# Varying an antibody against a DUF4258 protein

Our target was a bacterial protein containing a DUF4258 domain. The site was largely helical and rich in charged residues, with a loop and a few hydrophobic side chains alongside.

Target sequence: MARERRLPDDPIGFIQNCVRRGRILWTYHVNMRLASRFIPRETILASVDTYELVEAYPDDKHLPSYLLLARHGSEALHVLFAADIEGDNVRVVTSYRPDPREWQPDMKTRGRKP

Starting antibody Fv: VH: EVTLKESGPALVKPTQTLTLTCTFSGFSLSSSSIWGGWIRQPPGKALEWLANIYYKDDKDYNPSLKNRLTISKDTSKNQVVLTMTNMDPVDTATYYCARGLYLVFDVWGQGTMVTVSS VL: DIQMTQSPSSLSASVGDRVTITCLASEDIESYLAWYQQKPGKAPKLLIYAANILQSGVPSRFSGSGSGTDYTLTISSLQPEDFATYYCQQLKNGVYTFGGGTKVEIK

Residues are numbered sequentially along each chain. Every structure and every effect on binding here was computed, and none was tested by experiment.

Let us get our bearings. In the starting model, heavy-chain D58 and D60 formed salt bridges with target R21, while CDR-H3 lay against target R20, L45 and A46. The light chain met the target loop around G22 and W26, as well as target R41 and E42.

## Heavy-chain D60S with light-chain I53L/K92D

This variant ranked far worse than the start. Heavy-chain D60 had paired with target R21 and R23, light-chain I53 had rested on target E42, and light-chain K92 had grazed target G22. The edited antibody could not be placed reliably, so its contacts offered no explanation.

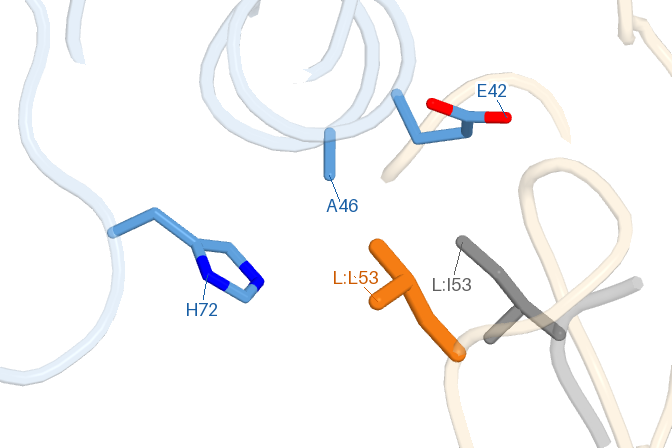
Light-chain I53L near target E42, A46 and H72, with the old side chain gray, the new one orange and target residues blue. Here and below, any dashes link polar atoms that lie close in one sampled model; the text goes by what most predictions agree on, which may be fewer bonds.

## Heavy-chain D60T with light-chain E30M

Predicted binding was essentially unchanged, and the start stayed in place. Threonine gave up the salt bridges but still leaned on target R21. Methionine lost the hydrogen bonds to target W26 and R41. New contacts, including heavy-chain W35 and Y54 against target R20, may have compensated.

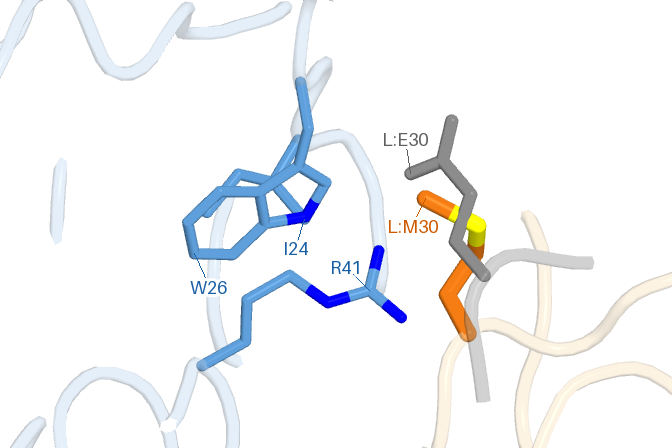
Light-chain E30M beside target I24, W26 and R41.

## Heavy-chain D60E/Y102W/L103D

Together these edits sharply reduced predicted binding, and no dependable pose emerged. Heavy-chain Y102 had contacted target A46, and heavy-chain L103 target R20 and L45. A carboxylate beside that target leucine may have been costly, but the three edits could not be separated.

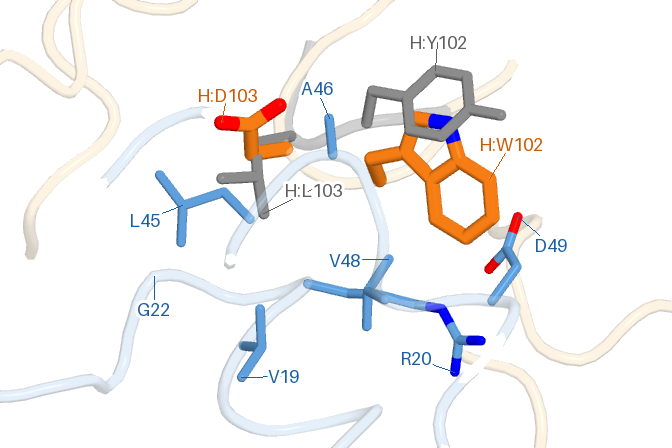
Heavy-chain Y102W/L103D laid onto the earlier pose, near target R20, L45, A46 and D49.

## Heavy-chain Y55W

This single edit was predicted to destabilize the complex greatly. The tyrosine's backbone had hydrogen-bonded to target N17, but with tryptophan the antibody's placement became uncertain. Perhaps the larger ring did not fit.

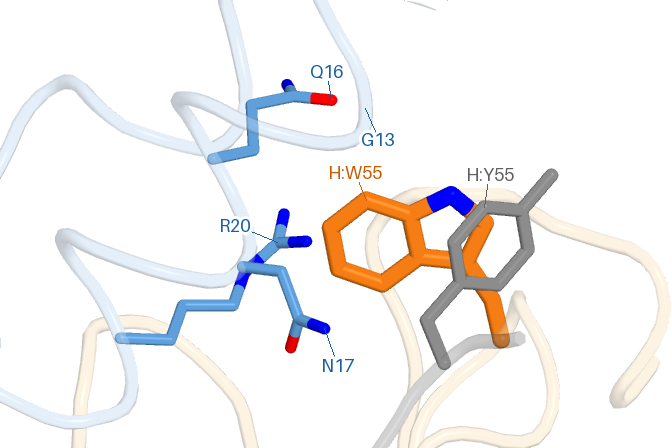
Heavy-chain Y55W with target G13, Q16, N17 and R20.

## Heavy-chain Y102K

Predicted binding improved greatly with lysine, making this the best design so far. Tyrosine had packed against target A46, whereas lysine only brushed target R20, A46, V48 and D49. Why might lighter contact help? Plausibly, a positive charge suited the neighborhood of acidic D49.

Elsewhere, heavy-chain W35 settled against target R20 and light-chain S31 gained a hydrogen bond to target E42, although light-chain E30 lost its backbone bond to target R41.

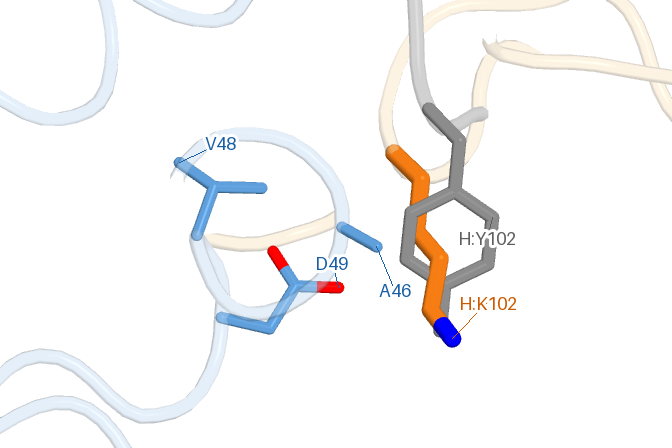
Heavy-chain Y102K near target A46, V48 and D49.

## Heavy-chain S33K/L103V

Added to Y102K, this pair ranked better and was carried forward. Like the serine before it, heavy-chain K33 lay against target D49, but now with a complementary charge. Leucine had packed against target V19 and L45, which the shorter valine only skimmed, along with target R20. Charge attraction was a reasonable explanation, though neither edit was tried alone.

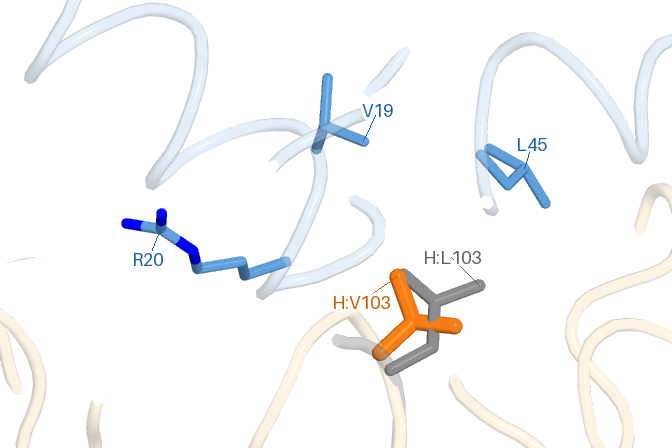
Heavy-chain L103V beside target V19, R20 and L45.

## Heavy-chain Y54W/D58E with light-chain Y32W

These edits were predicted to weaken binding and were dropped. Both tryptophans preserved the tyrosines' packing, but light-chain W32 lost a hydrogen bond to the backbone of target V19. Heavy-chain E58 still bonded to target N17, yet neither it nor heavy-chain D60 kept a salt bridge to target R21. The longer acid may have disturbed that arrangement.

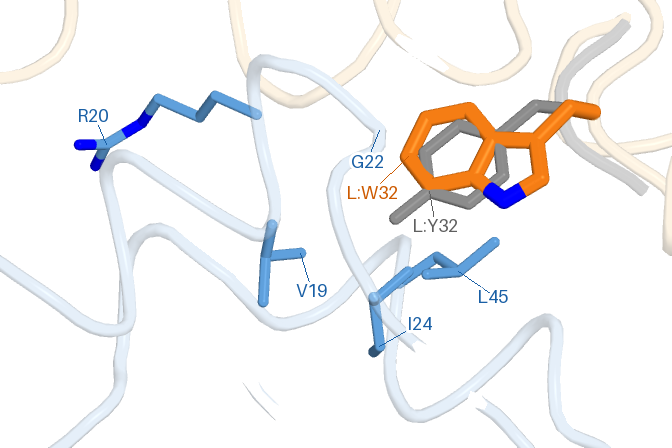
Light-chain Y32W among target V19, G22, I24 and L45.

## Heavy-chain Y55N

Asparagine left predicted binding about the same and was not kept. The hydrogen bond to target N17 survived, as one might expect of a bond made by the antibody's backbone, and heavy-chain K56 gained packing against target D10. Apparently this position needed no aromatic ring.

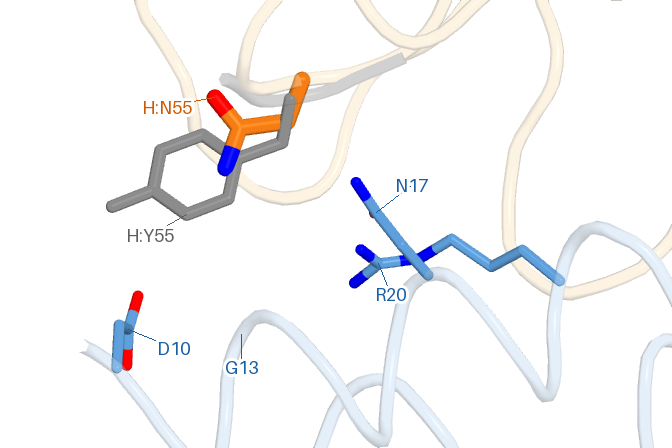
Heavy-chain Y55N with target D10, G13, N17 and R20.

## Heavy-chain K102H/V103Y with light-chain K92S

This combination ranked far below the best design so far. Histidine loosened the contact lysine had by now made with target V48, and would carry much less positive charge near target D49. Tyrosine added packing against target L45, while light-chain position 92 stayed marginal. Lost charge or added bulk in CDR-H3 could have been responsible.

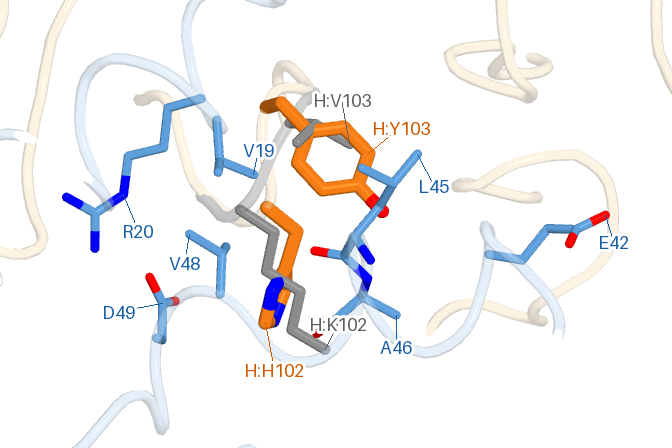
Heavy-chain K102H/V103Y near target R20, L45, V48 and D49.

## Light-chain E30N

The ranking hardly moved, so glutamate stayed. Both side chains lay against target W26 and R41, suggesting that a negative charge was unnecessary here, even beside an arginine.

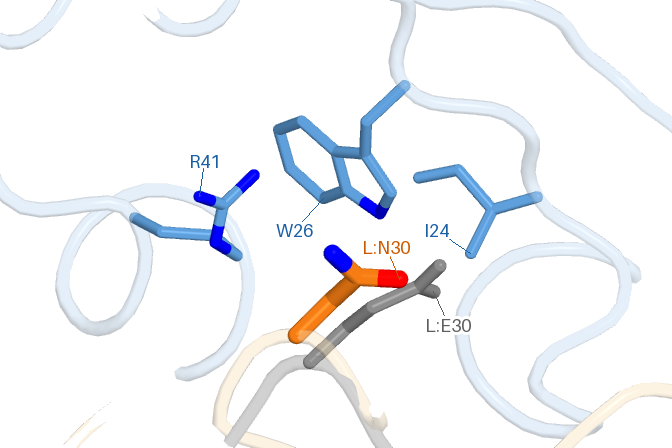
Light-chain E30N beside target I24, W26 and R41.

## Heavy-chain Y54W with light-chain A50N

Predicted binding fell steeply with this pair. Tryptophan still covered target R20 and R21, but asparagine made only glancing contact where alanine had fitted against target E42. Light-chain Y49 and L91 lost packing against target A46 and R21, respectively, and heavy-chain Y55 lost its bond to target N17. Asparagine may have been too large or polar for the alanine's place.

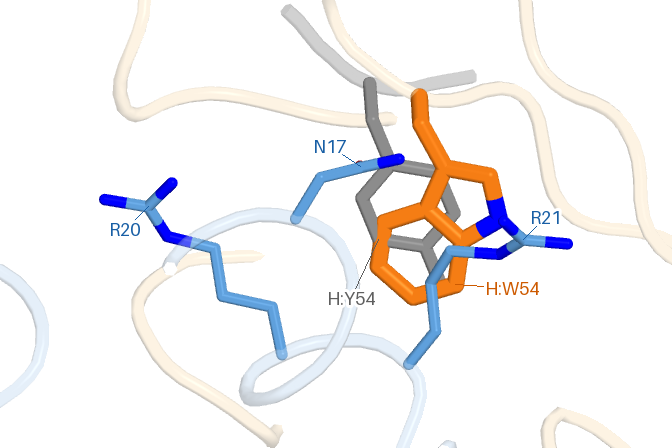
Heavy-chain Y54W near target N17, R20 and R21.

## Heavy-chain Y54W with light-chain E30N/Y96M

This variant was predicted to strengthen binding and became the best design so far. Tryptophan again covered target R20 and R21. Light-chain N30 added a hydrogen bond to target R41, and heavy-chain K102 gained one to the backbone of target A46. Light-chain M96 had no lasting contact where tyrosine had grazed target R20.

Heavy-chain Y55 again lost its bond to target N17, so that bond appeared dispensable. Recall that E30N alone was neutral and that Y54W appeared in two poorer variants: we can credit only the combination.

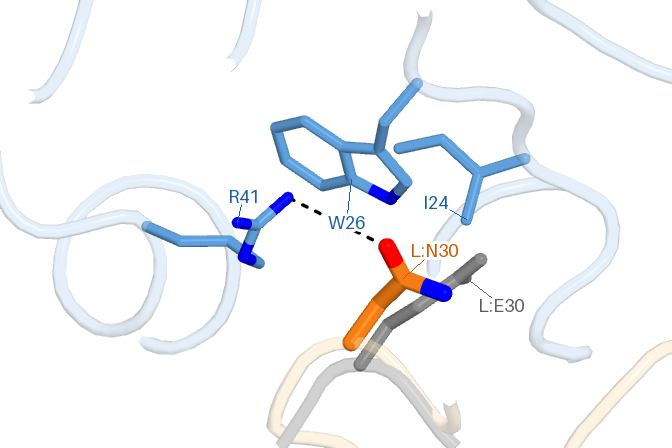
Light-chain E30N with target I24, W26 and R41.

## Heavy-chain L101I with light-chain N52L

Predicted binding held steady, and neither edit was retained. The contacts agreed: heavy-chain position 101 remained at the fringe of target D49, and light-chain position 52 met target E42 with either side chain.

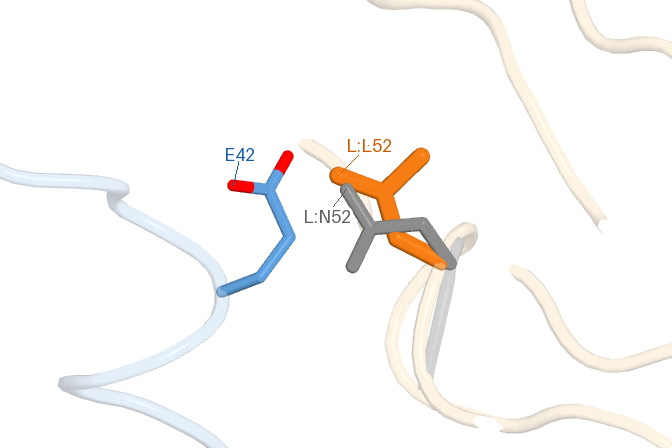
Light-chain N52L beside target E42.

## Heavy-chain D60S/V103G

The complex was predicted to be much less stable with these edits. Serine lost the salt bridge to target R21, and glycine removed the side chain that by now rested on target R20. Packing also fell away at heavy-chain W54 and light-chain A50 and I53. Since D60T had been tolerated in another setting, a gap or extra flexibility from glycine may have contributed.

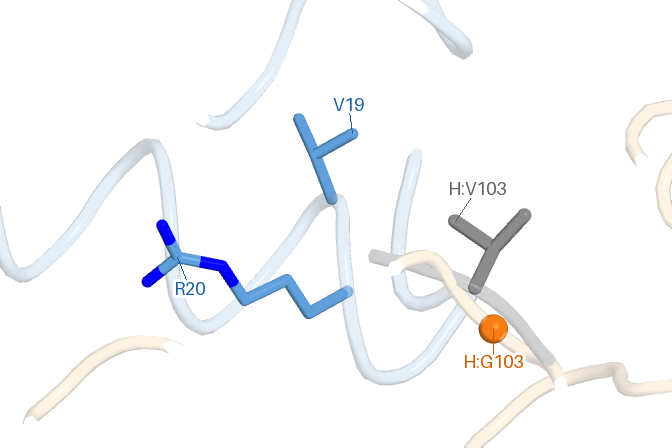
Heavy-chain V103G near target V19 and R20.

## Heavy-chain K59Q

Glutamine ranked about level with lysine and was not adopted. Lysine had scarcely reached target R21, and glutamine made no consistent contact, so there was probably little to gain or lose.

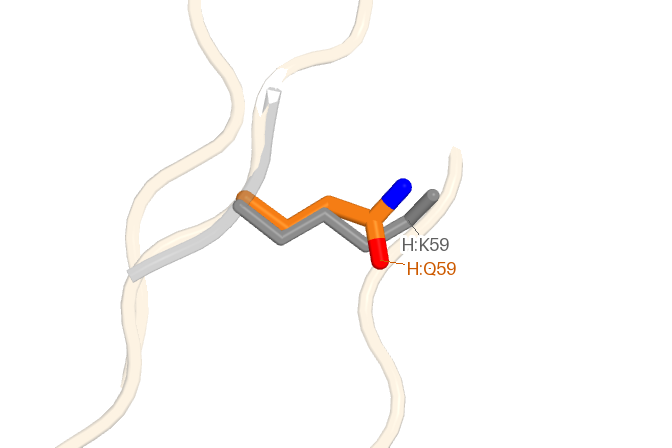
Heavy-chain K59Q, with no target residue close enough to be drawn.

## Heavy-chain S33K/Y54W/Y102K/L103V with light-chain E30N/Y96M

These accumulated edits made up the best design overall. It ranked far better than the start, and its interface was predicted with confidence.

Final sequence: VH: EVTLKESGPALVKPTQTLTLTCTFSGFSLSSSKIWGGWIRQPPGKALEWLANIWYKDDKDYNPSLKNRLTISKDTSKNQVVLTMTNMDPVDTATYYCARGLKVVFDVWGQGTMVTVSS VL: DIQMTQSPSSLSASVGDRVTITCLASEDINSYLAWYQQKPGKAPKLLIYAANILQSGVPSRFSGSGSGTDYTLTISSLQPEDFATYYCQQLKNGVMTFGGGTKVEIK

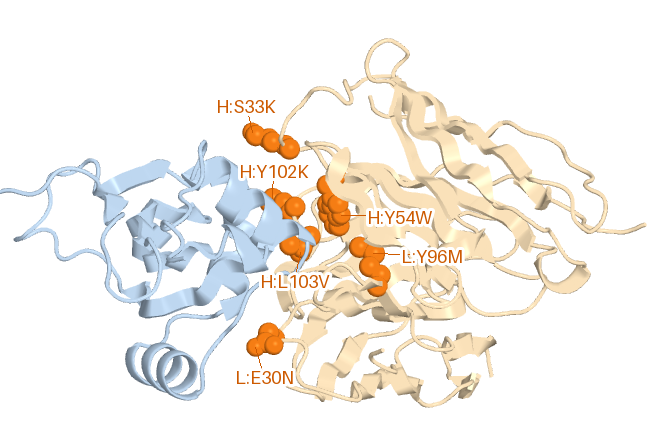
The final complex, with the target pale blue, the antibody pale orange and side chains that differ from the start as orange spheres.

So what did this target want from a binder? The predictions favored positive charge near target D49: most clearly lysine at heavy-chain 102, and possibly another at 33. Target R21 was held by aspartates at heavy-chain 58 and 60, although the latter's salt bridge was not always essential. An aromatic ring at heavy-chain 54 and a modest hydrophobic side chain at 103 covered target R20.

On the light chain, the favored design kept Y32 for packing and a hydrogen bond to the target backbone, with small S31 and A50 against target E42. Position 30 needed no charge, and light-chain N93 and G94 held target G22 and R21 backbone to backbone.

The predictions argued directly against tryptophan at heavy-chain 55. More tentatively, because these edits came in groups, they disfavored glycine, aspartate or tyrosine at heavy-chain 103, longer acids at heavy-chain 58 and 60, and larger side chains at light-chain 32 and 50.